Replacements in a nanobody designed against a DUF3024 domain-containing protein

The target was a DUF3024 domain-containing protein from Chitinophagaceae, or possibly one domain of it: MCCGKSWVSHRYEQENLNECPFLFLQSMAFTSEQIDSITTLMDVYIAARRPPEHMRAQLDLGWRFDGLSLFIFEIRPQWNDHSVILHHDFAKATWVESKKQWNIYWHRASGKWQVYEPLQWAGNLQRFLLEVTKDPHHCFRG

The starting binder was this nanobody, numbered sequentially along its chain: QVQLVETGGGLVQPGGSLRLSCTASGFIFNIEFATWYRQAPGKQRELVAVISVRDGSANYTDSVRGRFTISRDNTKNMVYLQMNSLKPEDTAVYYCNVNFSDSWGQGTQVTVSS

The two are predicted to dock like this:
């Protein structure tokens, strides 16, 4: 997944929003204060959950925004071509401003995002991270 | 389940310093993260700092970066917030939290005023 080097645990924008400013402007994006708070928390969270340095070429972790959704993903090289890096999103939280809450989803093997029934929403990002870490129903990382 | 006690607040002049302490007790056998939040009158509680207890890595929101330092002492189940170069906008009740739990202490008041 990583090309033989450690991954940055920062936000990772897969769709390359910087190449399409109109898509960025059309997004109801987080405020700068929200981005600051989320990034502050997520960078430490991912840094603490990453595997040891020597294992990161085989499995690493990352996080990103896309619109109002926050994703956590595994990073792995493709088994038959290690120059191909695969991201597997396993947890998603979507901010709903009208309700001041994060709606929580898990990623089915089918590729579909499904509402996480045991905790369908959380009032703060911290509660979502606690649930993903405990993974008590094995929905996120099996 | 976890009980949190914040201490060290007080009245200080702008440019001054304070050190806050957080004692965590109860069933907290496996602390992985500690955080500091603050809440000014009429505002929502906001994140200030986070630390991974295991490896000591820390991060801060922009408003306090470079002025505040979060740290821990695992032997005493203590978390600290060193606050330097204090400004009036730092006036708030400060709360610690461990492992992103729903448990909160009473907080400690910090007032920065001339």

All structures and binding outcomes here were predicted by computation, and none was measured in an assay.

The first variant was p.Phe33Ile/p.Asn59Ser. In CDR1, Phe33 lay against the target's Val44, Tyr45 and Ala48, while Asn59 in CDR2 packed on the target's Thr40 and hydrogen-bonded to its backbone. Following these replacements, predicted binding was greatly reduced, and the starting design remained the running best. Ile33 no longer reached Val44, and Ser59 touched Thr40 without the hydrogen bond. Both smaller side chains gave something up, so either could have caused the loss.

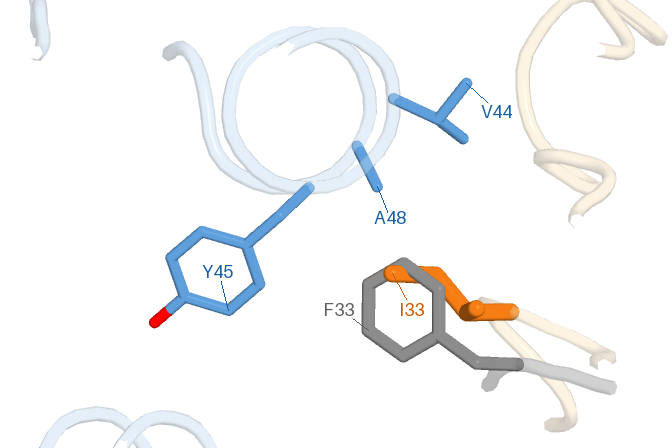
The p.Phe33Ile site is shown with target Val44, Tyr45 and Ala48, with the old side chain gray, the new one orange and target residues blue. Each close-up shows one of several predicted models, with close polar atoms joined by dashes; only those that persist from model to model count as bonds in the text.

In p.Val50Met/p.Ser52Ala, both replacements fell in CDR2. Val50 sat against the target's Thr40, Leu41 and Val44, and Ser52 only grazed its Val44 and Ala48. With this pair, predicted affinity fell sharply, and the variant was dropped. The binder could not be placed on the target with confidence. Methionine is hydrophobic like valine, but may have been too long for the space.

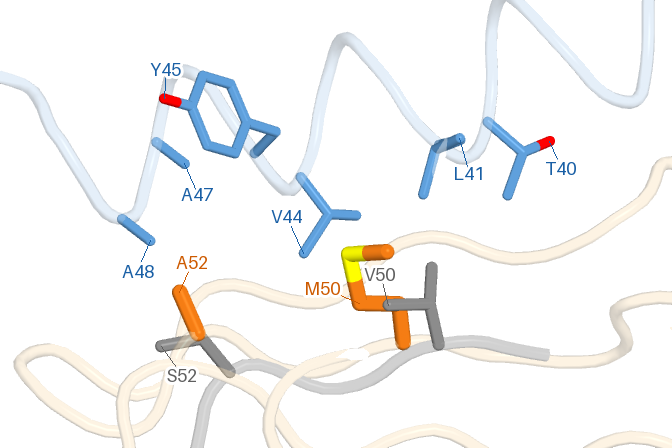
The p.Val50Met/p.Ser52Ala sites are shown with target Thr40, Leu41, Val44, Tyr45, Ala47 and Ala48.

The variant p.Val50Asn/p.Ala58Ile changed the same valine along with Ala58 in CDR2, which just brushed the target's Val44. The predicted change in binding was a large decrease, and neither replacement was kept. Again no reliable pose emerged. A polar amide would plausibly suit the largely hydrophobic surface facing position 50 poorly, though the bulkier Ile58 may also have interfered.

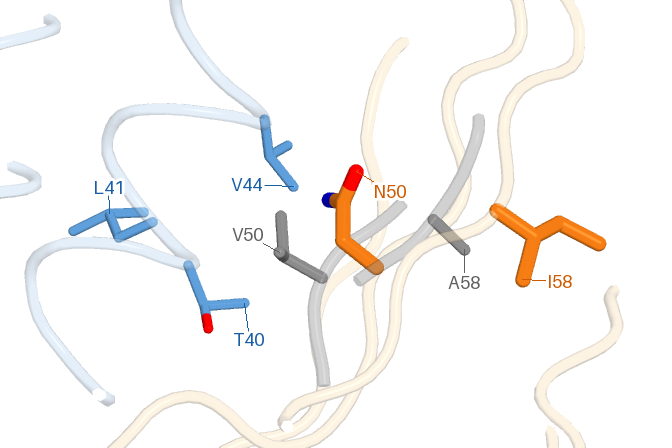
The p.Val50Asn/p.Ala58Ile sites are shown with target Thr40, Leu41 and Val44.

Next, p.Phe33Ile/p.Ser52Trp replaced the ring that covered the target's Val44, Tyr45 and Ala48, and the serine at the edge of that patch. The predictions suggested that this left affinity far lower, so the running best stood. The pose was too uncertain for contacts to be assigned. Tryptophan may have crowded a spot that had held a small residue, and the loss of Phe33 could have added to the damage.

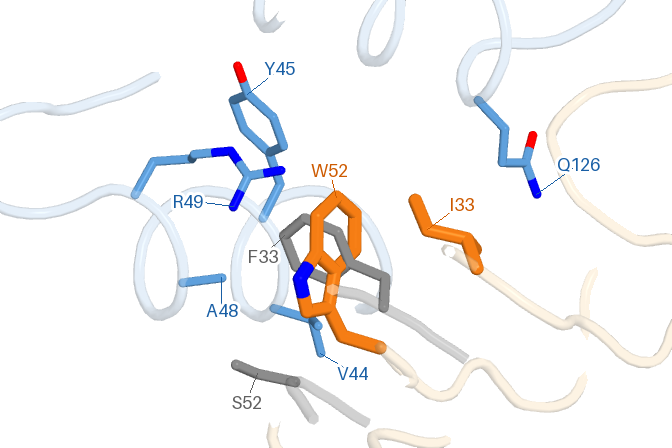
The p.Phe33Ile/p.Ser52Trp sites are shown with target Val44, Tyr45, Ala48, Arg49 and Gln126.

The variant p.Ile28Thr/p.Gly56Asn altered one residue in CDR1 and one in CDR2, neither in steady contact with the target. Its complex was predicted to be tighter than that of the running best, and both replacements were carried forward. Thr28 and Asn56 made no lasting contact either, so the contacts did not explain the gain. An effect on loop shape was possible.

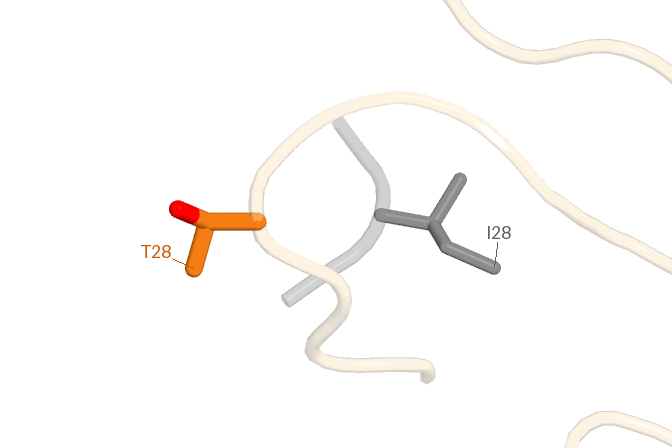
The p.Ile28Thr site is shown with the old binder laid onto the new pose and no target residue close enough to draw.

In p.Ser52Arg/p.Ser57Thr, two CDR2 serines were replaced. Both lightly touched the target's Val44, and Ser52 also grazed its Ala48. Following this change, modelled binding was strongly reduced, and the variant was set aside. No dependable pose was found. Arginine was the likelier cause, since it brought length and charge to a nonpolar patch, whereas threonine added only a methyl group.

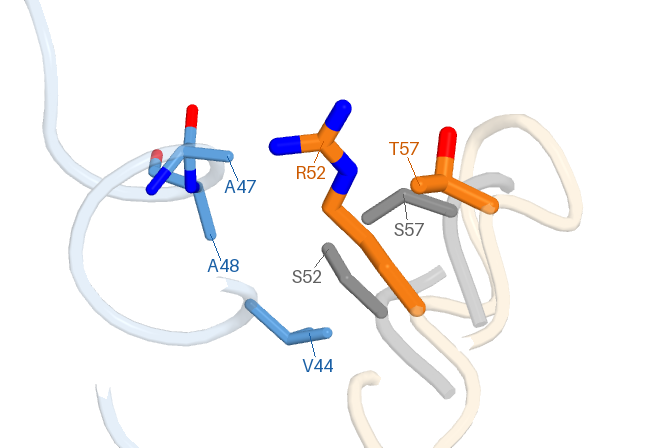
The p.Ser52Arg/p.Ser57Thr sites are shown with target Val44, Ala47 and Ala48.

The variant p.Arg54Gly/p.Asp102Lys involved two charged residues. Arg54 in CDR2 packed on the target's Ala48 and hydrogen-bonded to its backbone, and Asp102 in CDR3 formed a salt bridge with the target's Arg127. With these replacements, computed affinity fell steeply, and the running best was unchanged. Gly54 had no steady contact. Lys102 packed on Arg127 and Leu130 but put a positive charge beside the arginine. Turning attraction into repulsion probably hurt, although the lost Arg54 contacts may have contributed.

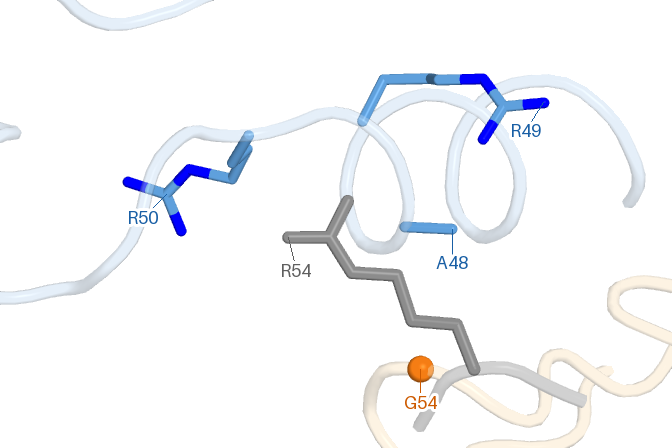
The p.Arg54Gly site is shown with target Ala48, Arg49 and Arg50.

The variant p.Ser52Ala/p.Ser57Ile returned to the two serines bordering the target's Val44. The predicted change in binding was an increase, and this became the running best. Ala52 kept the light touch on Val44 and Ala48, and Ile57 packed on the target's Ala47, while binder Arg54 ceased packing on Ala48. Nonpolar side chains probably suited this alanine- and valine-rich stretch of helix better than hydroxyls did. Because Ala52 was tolerated here, Met50 became the main suspect in the earlier p.Val50Met/p.Ser52Ala.

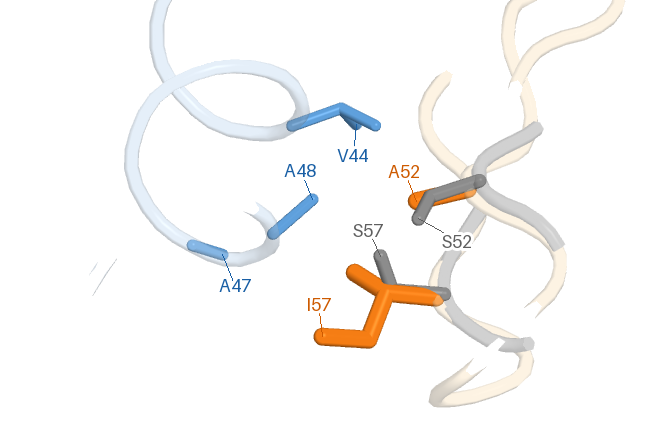
The p.Ser52Ala/p.Ser57Ile sites are shown with target Val44, Ala47 and Ala48.

In p.Thr35Phe/p.Val50Ser, Thr35 of CDR1 had no steady target contact, whereas Val50 rested on the target's Thr40, Leu41 and Val44. It seemed from the modelling that the pair left affinity lower, and it was not retained. The binder took a different pose, with Phe35 on Val44 and Ala48, and Ser50 on Ala48. The new aromatic contact apparently did not make up for losing the original fit around Val50.

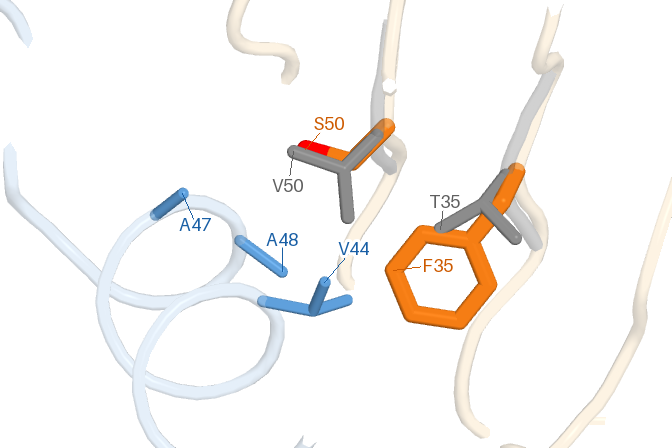
The p.Thr35Phe/p.Val50Ser sites are shown with target Val44, Ala47 and Ala48, the old binder laid onto the new pose.

The variant p.Phe33Ile/p.Val50Gln replaced two residues that together covered the target's helix from Thr40 to Ala48. Its complex was predicted to be far looser than that of the running best, which stayed in place. The pose shifted, and neither new residue held a contact. The binder also lost the Asn59 hydrogen bond to Thr40 and the Asp102 salt bridge to Arg127, suggesting that this hydrophobic pair helped position the wider interface.

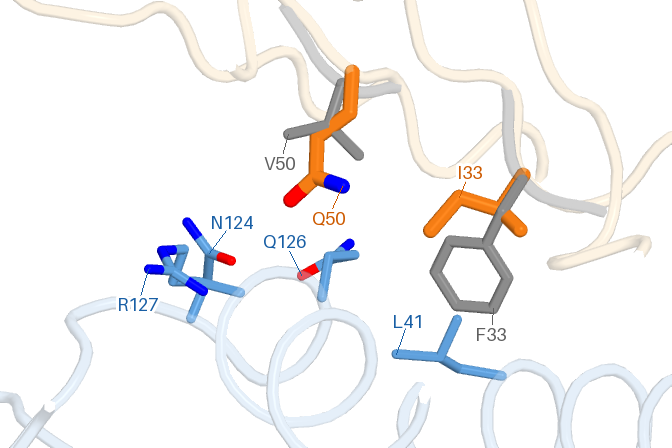
The p.Phe33Ile/p.Val50Gln sites are shown with target Leu41, Asn124, Gln126 and Arg127, the old binder laid onto the new pose.

For p.Arg54Met/p.Asn97Arg, the starting point was an Arg54 that now only skimmed the target's Ala48, and a CDR3 Asn97 without steady contact. Following these replacements, predicted binding was reduced, and both were discarded. Met54 made no lasting contact, and Arg97 just reached the target's Asn124. Elsewhere in CDR3, Phe100 lost the target's Leu129 and Asp102 lost its salt bridge, so the long, charged Arg97 may have disturbed that loop.

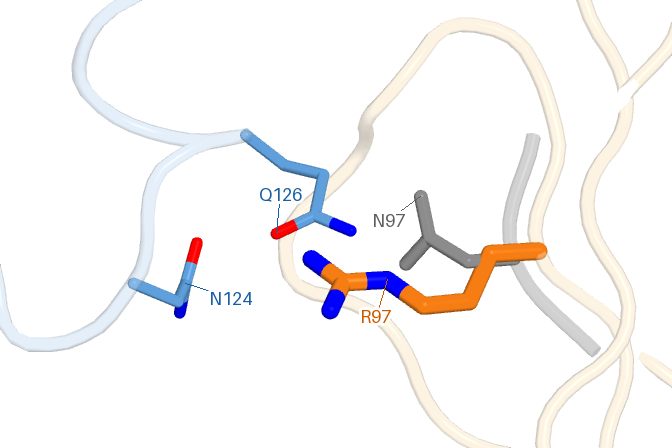
The p.Asn97Arg site is shown with target Asn124 and Gln126.

The variant p.Phe33Trp/p.Asn59Met revisited the ring over the target's Val44, Tyr45 and Ala48, and the amide bonded to its Thr40 backbone. With this pair, predicted affinity fell a long way, and the running best held. Trp33 kept the same partners, Met59 moved to the target's Asp43 and Val44, and binder Leu47 gained contact with the target's Ser37. The missing hydrogen bond, which methionine's side chain could not supply, was a plausible cause, though the larger ring may also have fitted poorly.

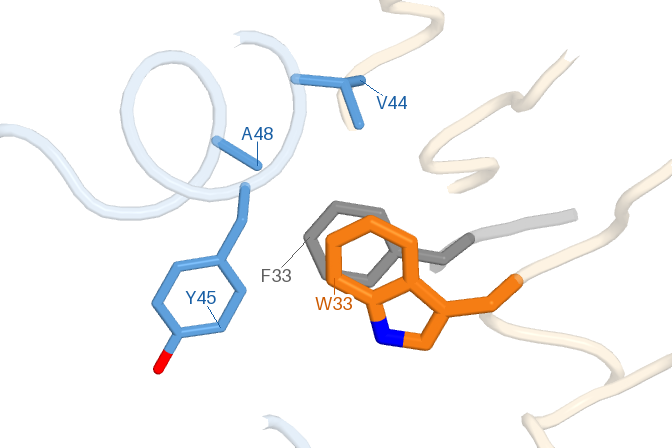
The p.Phe33Trp site is shown with target Val44, Tyr45 and Ala48.

In p.Asn30Pro/p.Asp55Ile, Asn30 of CDR1 had no steady target contact, and Asp55 of CDR2 lay at the fringe of the target's Ala47 and Ala48. The computed change in binding was an increase, and the variant became the running best. Ile55 packed on both alanines, although Phe33 stopped packing on Val44 and Ile57 on Ala47. A hydrocarbon side chain probably suited the two methyl groups better than a carboxylate had. Pro30 made no steady contact, but might have helped by stiffening its loop.

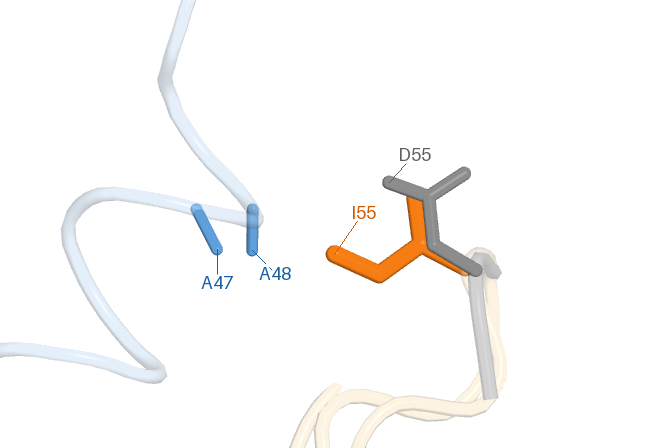
The p.Asp55Ile site is shown with target Ala47 and Ala48.

The variant p.Asn97Tyr/p.Phe100Leu changed CDR3. Asn97 by now hydrogen-bonded to the target's Gln126, and Phe100 packed among its Leu41, Tyr45, Gln126 and Leu129. The predictions indicated that this left affinity lower, and it was not adopted. Tyr97 lay against Gln126 without the hydrogen bond, Leu100 had no steady contact, and framework Tyr37 lost its hold on Gln126. Phe33 regained Val44 and binder Asn99 met the target's Leu130, but these gains apparently could not replace a ring that bridged two helical segments and the polar bonds beside it.

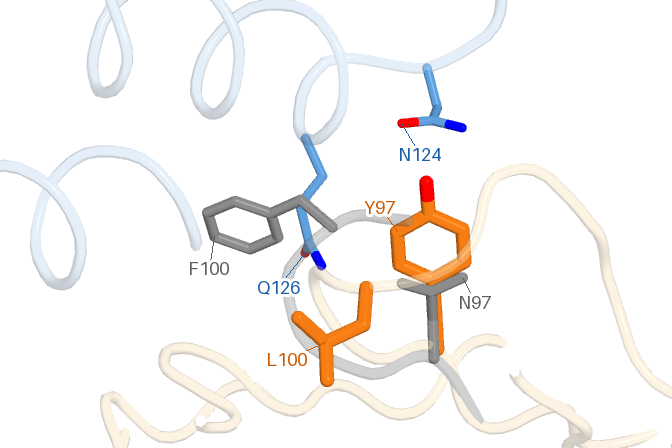
The p.Asn97Tyr/p.Phe100Leu sites are shown with target Asn124 and Gln126, the old binder laid onto the new pose.

In p.Ala34Gly/p.Ser101Ile, Ala34 of CDR1 had no steady target contact, and Ser101 of CDR3 grazed the target's Gln126. The modelled complex was likely no different in strength from that of the running best, which was retained. Gly34 remained out of contact, and Ile101 only brushed Gln126 and Leu130. Binder Phe33, Asp102 and Trp104 gained packing on Val44, Arg127 and Gln126, respectively, so additional contacts alone did not ensure a better prediction.

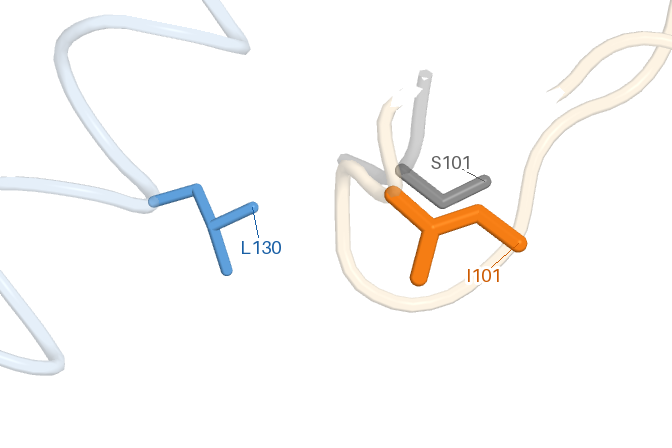
The p.Ser101Ile site is shown with target Leu130.

The variant p.Arg54Lys/p.Ile57Lys placed two lysines in CDR2. Arg54 was again hydrogen-bonded to the backbone of the target's Ala48, and Ile57 lightly touched its Val44 and Ala47. Following these replacements, predicted binding was essentially unaltered, and the running best stayed. Lys54 had no steady contact, while Lys57 packed on Ala47, presumably through its hydrocarbon stem. The Arg54 hydrogen bond thus appeared dispensable, unless Lys57 offset its loss.

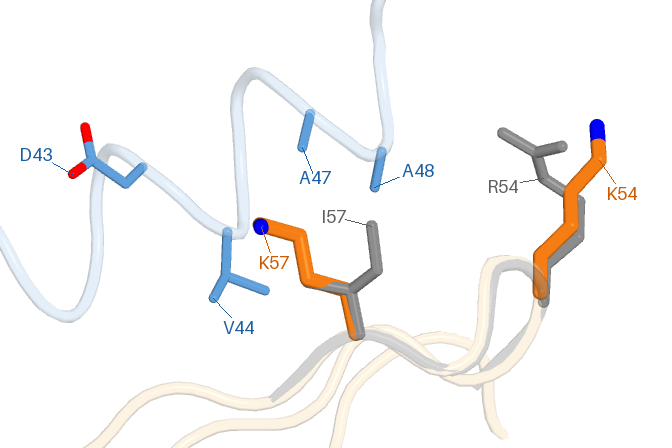
The p.Arg54Lys/p.Ile57Lys sites are shown with target Asp43, Val44, Ala47 and Ala48.

In p.Thr35Glu/p.Asp102His, Thr35 had by this stage formed a hydrogen bond to the target's Gln126, and Asp102 held the salt bridge to its Arg127. With these replacements, predicted affinity fell markedly, and the variant was dropped. Neither new residue kept a steady contact, and Asn97 also lost its bond to Gln126, although Phe33 regained Val44. Histidine lacked the negative charge and glutamate could not donate a hydrogen bond as threonine had, so both may have undone the polar contacts in this region.

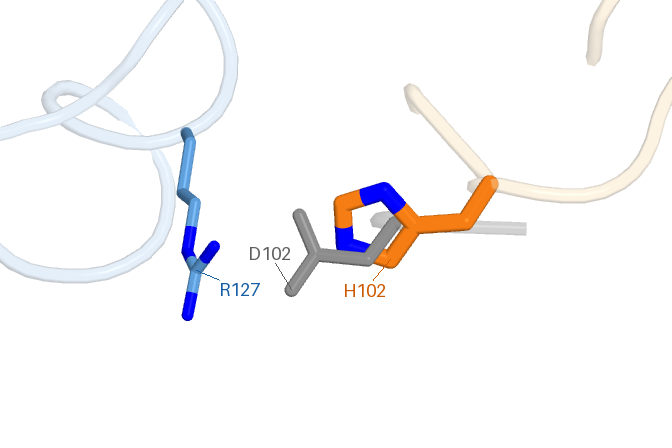
The p.Asp102His site is shown with target Arg127.

The best design overall carried p.Ile28Thr/p.Asn30Pro/p.Ser52Ala/p.Asp55Ile/p.Gly56Asn/p.Ser57Ile. It was predicted to bind far better than the starting design, with a confidently modelled interface.

Its sequence was: QVQLVETGGGLVQPGGSLRLSCTASGFTFPIEFATWYRQAPGKQRELVAVIAVRINIANYTDSVRGRFTISRDNTKNMVYLQMNSLKPEDTAVYYCNVNFSDSWGQGTQVTVSS

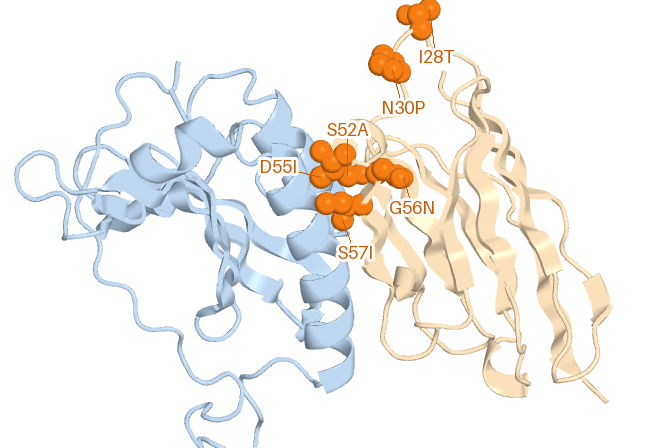
The whole final complex is shown with the target pale blue, the binder pale orange and side chains that differ from the start as orange spheres.

The predictions favored a binder that covered the target's helical face from Thr40 to Ala48 with nonpolar side chains and met its Gln126 and Arg127 with polar ones. Because replacements came in pairs, each position's role remained an inference. The hydrophobic center was best served by compact Val50 on Thr40, Leu41 and Val44, by Phe33 on Tyr45 and Ala48, and by Phe100 reaching from Leu41 and Tyr45 to Leu129. Among polar contacts, the predictions favored Asn59 bonded to the Thr40 backbone, Thr35, Tyr37 and Asn97 bonded to Gln126, and an acidic residue at 102 opposite Arg127. The binder's framework Leu47 and Tyr60 to Asp62 also held the target around Asp36 and Thr40, but were never varied.

Predicted gains came at the margins, with a small residue at binder position 52, isoleucines at 55 and 57 near the target's Ala47 and Ala48, and loop replacements outside the contact area. Positions 34, 54, 57 and 101 showed some tolerance. The predictions argued against bulk at 52, longer or polar side chains at 50, replacing either central phenylalanine, and giving up the Thr40 hydrogen bond or the Arg127 salt bridge.